# A nanobody against a DUF4352 domain-containing protein

A lone lysine stands out among the acidic and small hydrophobic side chains at this site on a DUF4352 domain-containing protein from Burkholderiales. The binder is a nanobody modelled against the site's strands and neighbouring loops. All structures and binding effects here come from computation rather than measurement.

Target sequence: MALAGLLMVAAPWVVWAQTNPAAAAEQSSSEQGVTVKVSAKSIGVAGSPWEFAVVLDTHSADLSDDLVQSATLTTDDGRTFKPTGWVGAPPGGHHREGVLAFDVPAPRPAAVELRIHRPGESAPRSFRWQL

Starting nanobody: QVQLVESGGGLVQAGGSLRLSCAASGFTGSISVMAWYRQAPGKEREWVAAIIMSDDSTRYADSVKGRFTISRDNAKNTVYLQMNSLKPEDTAVYYCNVLSRRSTGRTGQYWGQGTQVTVSA

Residues are numbered sequentially along each chain, not by an antibody scheme. Each round starts from the best design so far and is compared with it.

## CDR2 beside the target's Lys41

Round 1 changes the binder's Ser57 to Leu, in CDR2, and predicted binding is much weaker. Both side chains only graze the target's Lys41, and the binder's Arg59 no longer sits near that like charge. These contacts do not explain the loss.

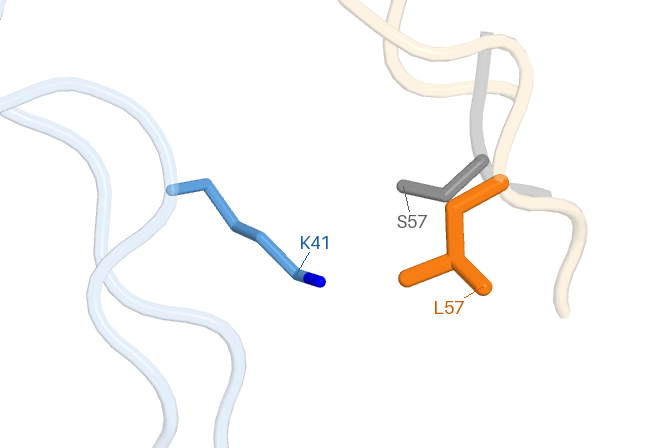
Ser57 to Leu beside the target's Lys41, with the old side chain in gray, the new one in orange and the target in blue. Only one of the repeated predictions is pictured each time, with dashes for its possible hydrogen bonds; the text follows the consensus of the predictions, so the two can differ.

Round 2 combines Ile52 to Phe in CDR2 with Arg101 to Lys in CDR3, and the variant is predicted to bind worse. Phenylalanine rests against the target's Lys41 and Val99, as isoleucine does. The new lysine lacks arginine's hydrogen bond to the backbone of target Gly47 and only brushes that loop. Binder Ser57 gains a hydrogen bond to target Lys41, and binder Arg59 a salt bridge to target Glu97, but these evidently do not compensate. Either substitution could be responsible.

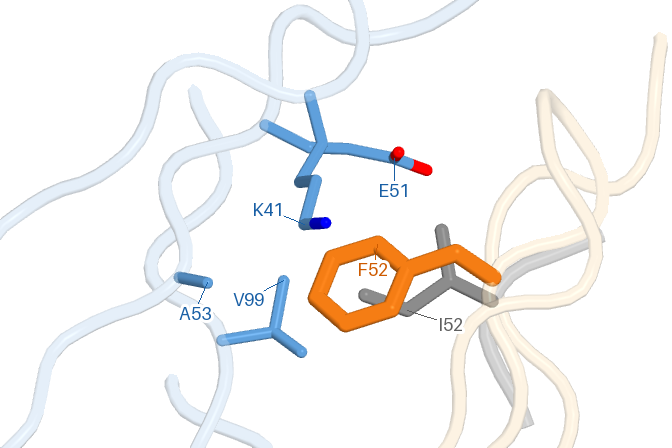
Ile52 to Phe, with the target's Lys41, Glu51, Ala53 and Val99.

In round 3, the binder's Ser57 to Lys has a strongly negative predicted effect. The variant cannot be placed reliably on the target. Repulsion from the target's Lys41 is plausible, but uncharged leucine also fares badly here, so the shared problem may be replacing a small polar side chain with a larger one.

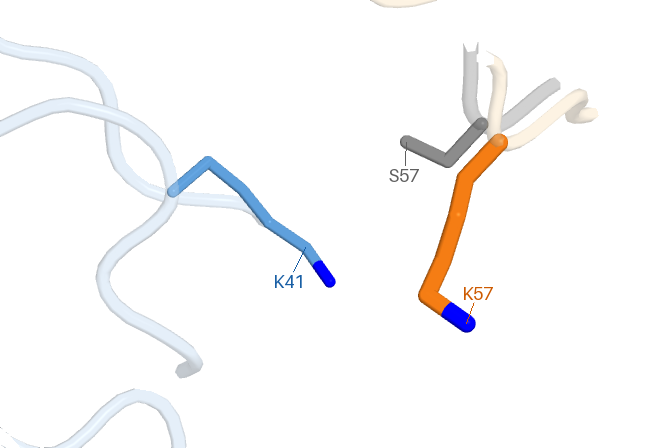
Ser57 to Lys, with the target's Lys41.

Round 4 takes CDR2's Ser54 to Lys, and predicted binding is reduced. Serine hydrogen-bonds to the target's Glu51, whereas lysine forms no salt bridge with it and makes only glancing contact with target Lys41 and Ser42. Binder Ser32 also loses its packing against target Pro49. The substitution appears to give up a polar contact for little in return.

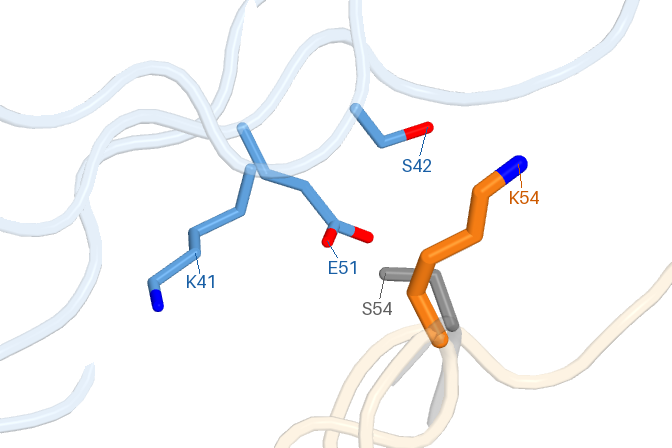
Ser54 to Lys, with the target's Lys41, Ser42 and Glu51.

## The strand surface from target Val87 to Ser42

Round 5 pairs Val33 to Asn in CDR1 with Arg101 to Asn in CDR3, and predicted binding is far weaker. In the starting design, the valine lies against the target's Val87 and Val99, while the arginine reaches the backbone of target Gly47. No dependable binding arrangement emerges for the variant. A polar amide probably suits the valine patch poorly, and asparagine may be too short to stand in for arginine, but the effects cannot be separated.

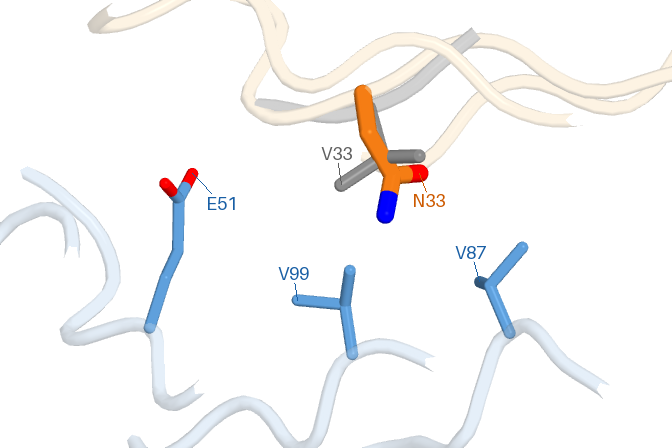
Val33 to Asn, laid onto the earlier design's pose, with the target's Glu51, Val87 and Val99.

Round 6 pairs Ser54 to Tyr in CDR2 with Gly108 to Ala in CDR3, and predicted binding is stronger. Tyrosine exchanges serine's hydrogen bond to target Glu51 for packing against target Lys41 and Ser42. Binder Asp55 also settles against that lysine, and binder Arg101 against target Ser48. An aromatic ring can cover the hydrocarbon stem of a lysine without adding positive charge, which may explain the contrast with round 4.

Binder position 108 has no consistent target contact with either residue, although alanine could stiffen the loop. The gain belongs to the pair, and both substitutions are carried forward.

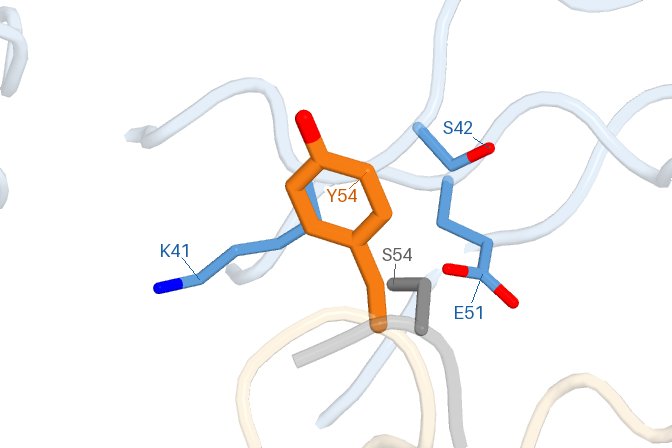
Ser54 to Tyr, with the target's Lys41, Ser42 and Glu51.

With Ala35 to Phe in CDR1, the round 7 variant is predicted to bind much worse. Alanine only just reaches the target's Val87, and the variant has no trustworthy placement. A likely reading is that there is no room for a ring: light contact need not mean an empty pocket.

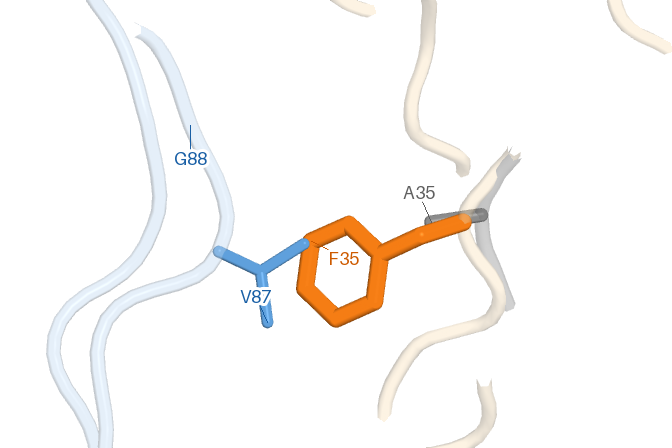
Ala35 to Phe, laid onto the earlier design's pose, with the target's Val87 and Gly88.

## CDR3 between target Pro49 and Asp103

Round 8 changes the binder's Thr107 to Asn, and predicted binding is greatly reduced. Threonine lies against target Pro49 and hydrogen-bonds to target Asp103 through both backbone and side chain. Asparagine keeps the backbone bond, but its side chain instead bonds to the target's Thr84 and Phe102 backbone. Binder Ser30 and Arg101 also lose their contacts with target Ser48. Threonine's methyl and hydroxyl seem well matched to a spot between a proline and an aspartate, and the new hydrogen bonds do not replace that fit.

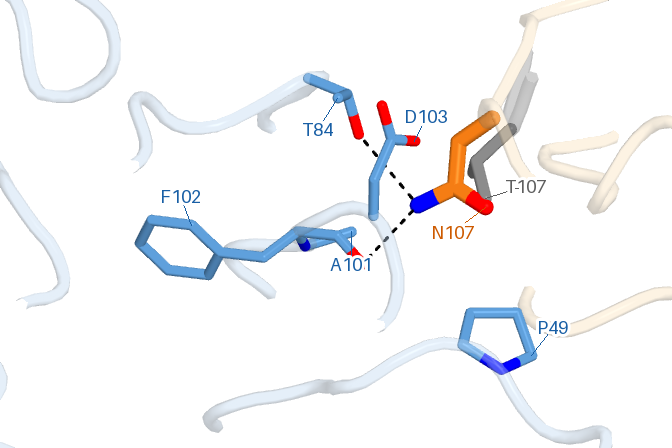
Thr107 to Asn, with the target's Pro49, Thr84, Ala101, Phe102 and Asp103.

## CDR2 over target Ala53, Glu97 and Val99

Round 9 changes the binder's Arg59 to Tyr, and predicted binding is improved. Arginine rests on target Glu97 but brings its positive charge close to target Lys41. Tyrosine keeps the Glu97 contact and also covers the target's Ala53 and Val99. Elsewhere, binder Ser57 gains a hydrogen bond to Lys41, and binder Leu99 meets target Pro49 and Ala101. Relief of repulsion and better hydrophobic coverage probably both contribute. Tyr59 joins Tyr54 and Ala108 in the best design so far.

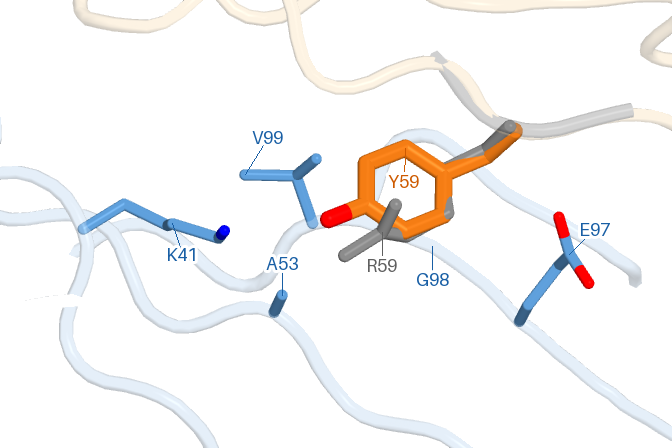
Arg59 to Tyr, with the target's Lys41, Ala53, Glu97, Gly98 and Val99.

Round 10 takes that same position from Tyr59 to Asp, with a large negative predicted effect. The ring's packing gives way to a hydrogen bond with the backbone of target Glu97, and the nanobody shifts. Its Asp55 loses the salt bridge to target Lys41, while CDR1 picks up the target's Val14, Val15 and Ala17. Removing the original positive charge is apparently not enough: aspartate offers little nonpolar surface and puts an acid near a glutamate.

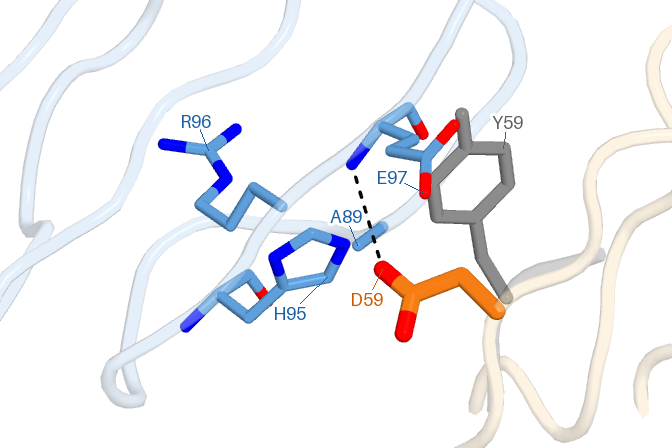
Tyr59 to Asp, with the old binder laid onto the new pose beside the target's Ala89, His95, Arg96 and Glu97.

## CDR1 and CDR3 near target Glu51 and Val87

In round 11, Ser32 to Arg in CDR1 makes predicted binding weaker. Serine touches target Pro49 and hydrogen-bonds to target Glu51. Arginine keeps the proline contact, forms a salt bridge with Glu51 and adds a hydrogen bond to target Ser42, but binder Val33 loses its packing against target Val87. That loss, or the cost of ordering a long side chain, may outweigh the attractive new contacts.

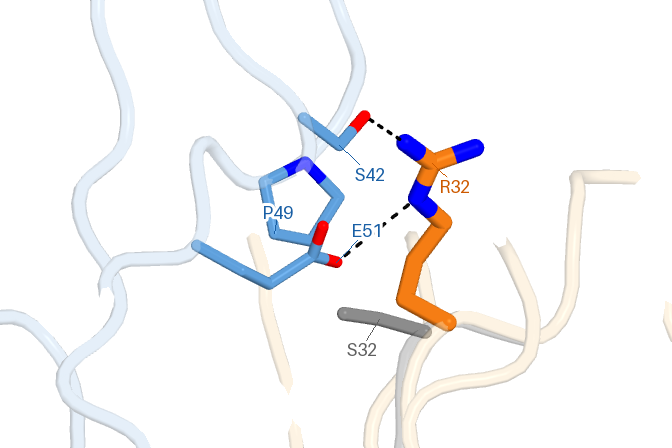
Ser32 to Arg, with the target's Ser42, Pro49 and Glu51.

Round 12 changes Asn97 to Lys at the base of CDR3, and predicted binding is essentially unchanged. Either residue only skims target Val87. Binder Arg101 and Gly105 gain hydrogen bonds to the target's backbone, while binder Val33 loses packing with the target's valines and binder Leu99 with target Pro49. The gains and losses may cancel, and Asn97 stays.

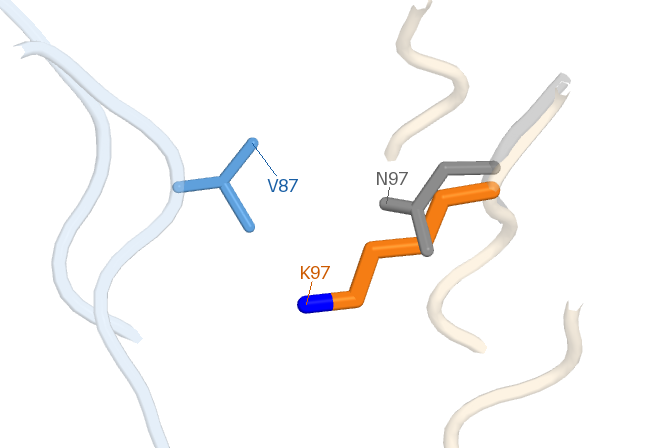
Asn97 to Lys, with the target's Val87.

## Around target Lys41 and the adjoining hydrophobic patch

In round 13, the binder's Tyr54 to Phe leaves predicted binding about the same. Both rings lie against the target's Lys41 and Ser42, which suggests that the hydroxyl contributes little to this contact. The best design so far keeps tyrosine.

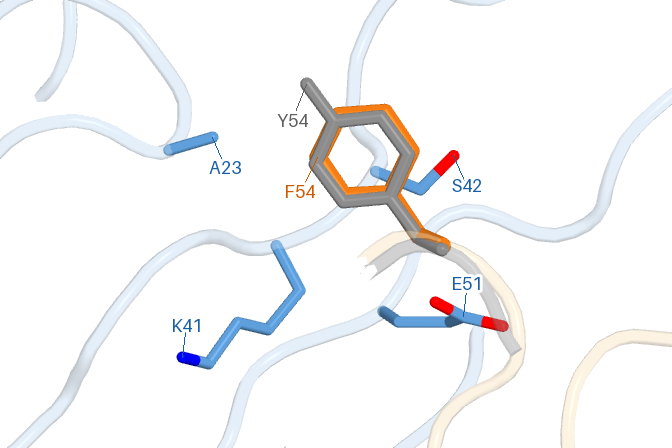
Tyr54 to Phe, with the target's Ala23, Lys41, Ser42 and Glu51.

Round 14 combines Ile52 to Val with Ser57 to Gln, both in CDR2, and the predicted effect is negative. The shorter valine still meets target Lys41 but no longer reaches target Val99. Glutamine loses serine's hydrogen bond to Lys41, and binder Tyr54 also loses its packing there. Each substitution removes a plausibly useful contact, so neither can take the blame alone.

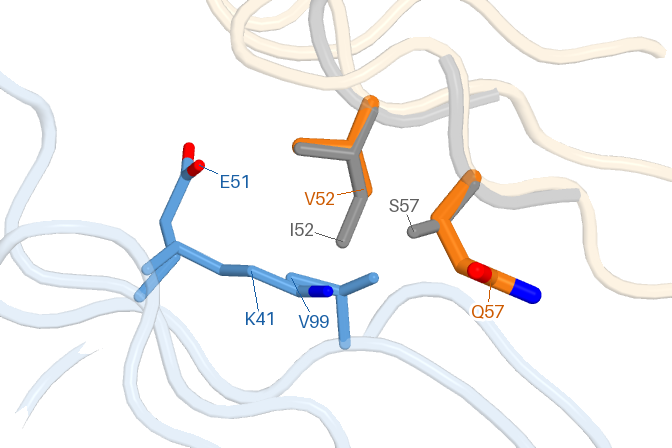
Ile52 to Val and Ser57 to Gln, with the target's Lys41, Glu51 and Val99.

Round 15 changes CDR2's Asp55 to Asn, and the variant is predicted to bind far worse. The salt bridge to target Lys41 is replaced by a hydrogen bond to its backbone, and the binder's Tyr54 and Ser57 lose their hold on that lysine too. Because asparagine is nearly the same shape as aspartate, the result points to the negative charge, which may also position the lysine for its other partners.

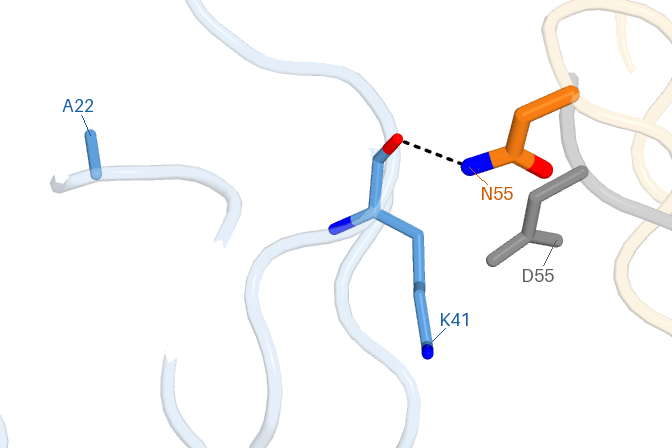
Asp55 to Asn, with the target's Ala22 and Lys41.

Round 16 brings Ser57 to Tyr in CDR2 together with Leu99 to Glu in CDR3, and predicted binding is much weaker. Tyrosine trades the hydrogen bond to target Lys41 for packing against it and a hydrogen bond to target Glu97, while the binder's neighbouring Tyr59 leaves target Ala53. Glutamate gives up leucine's contacts with the target's Pro49, Val87 and Ala101, and sits near the like-charged target Glu51. An acid on this hydrophobic patch is a plausible cause, although other replacements of Ser57 are costly even on their own.

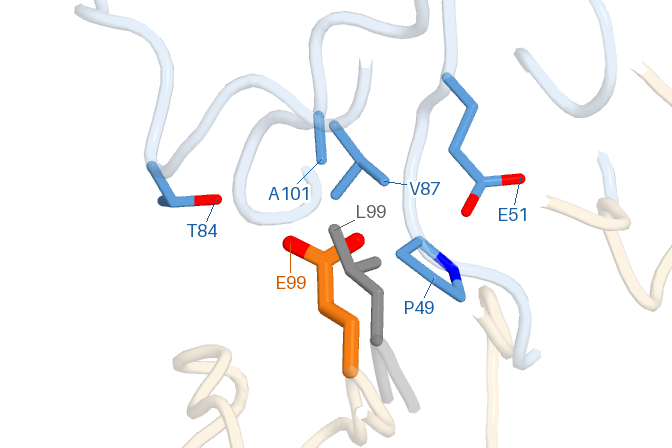
Leu99 to Glu, with the target's Pro49, Glu51, Thr84, Val87 and Ala101.

## The interface as a whole

The best design overall comes from round 9 and carries Ser54 to Tyr, Arg59 to Tyr and Gly108 to Ala. It is predicted to bind far better than the starting nanobody, and its interface is modelled with confidence.

Final nanobody: QVQLVESGGGLVQAGGSLRLSCAASGFTGSISVMAWYRQAPGKEREWVAAIIMYDDSTYYADSVKGRFTISRDNAKNTVYLQMNSLKPEDTAVYYCNVLSRRSTGRTAQYWGQGTQVTVSA

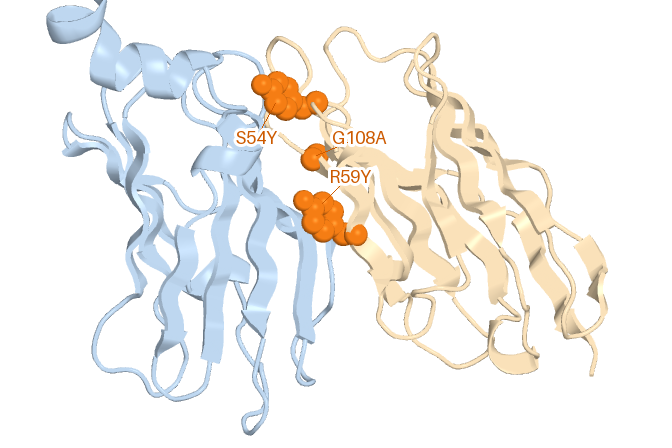
The final complex, with the target in pale blue, the binder in pale orange and the side chains that differ from the start as orange spheres.

The predictions favor a binder that surrounds the target's Lys41 with an acid at position 55, a small hydrogen-bonding serine at 57 and an aromatic ring, tyrosine or phenylalanine, at 54. They favor tyrosine at binder position 59, across the target's Ala53, Glu97 and Val99, and threonine at 107, between target Pro49 and Asp103. The binder's aliphatic Val33, Ile52 and Leu99 cover the hydrophobic patch, and its Arg101 meets the target's Gly47 loop, though the evidence for these comes only from paired substitutions. Framework contacts from binder Trp47 and Lys65 around target Glu97 remain untested.

The predictions argue against neutralizing the binder's Asp55, placing lysine at 54 or 57, putting an acid at 59, or adding bulk at 32, 35 or 57. Polar or acidic side chains over the target's valines also look unfavorable, and extra hydrogen bonds or salt bridges offer no assurance of better predicted binding when existing packing is lost.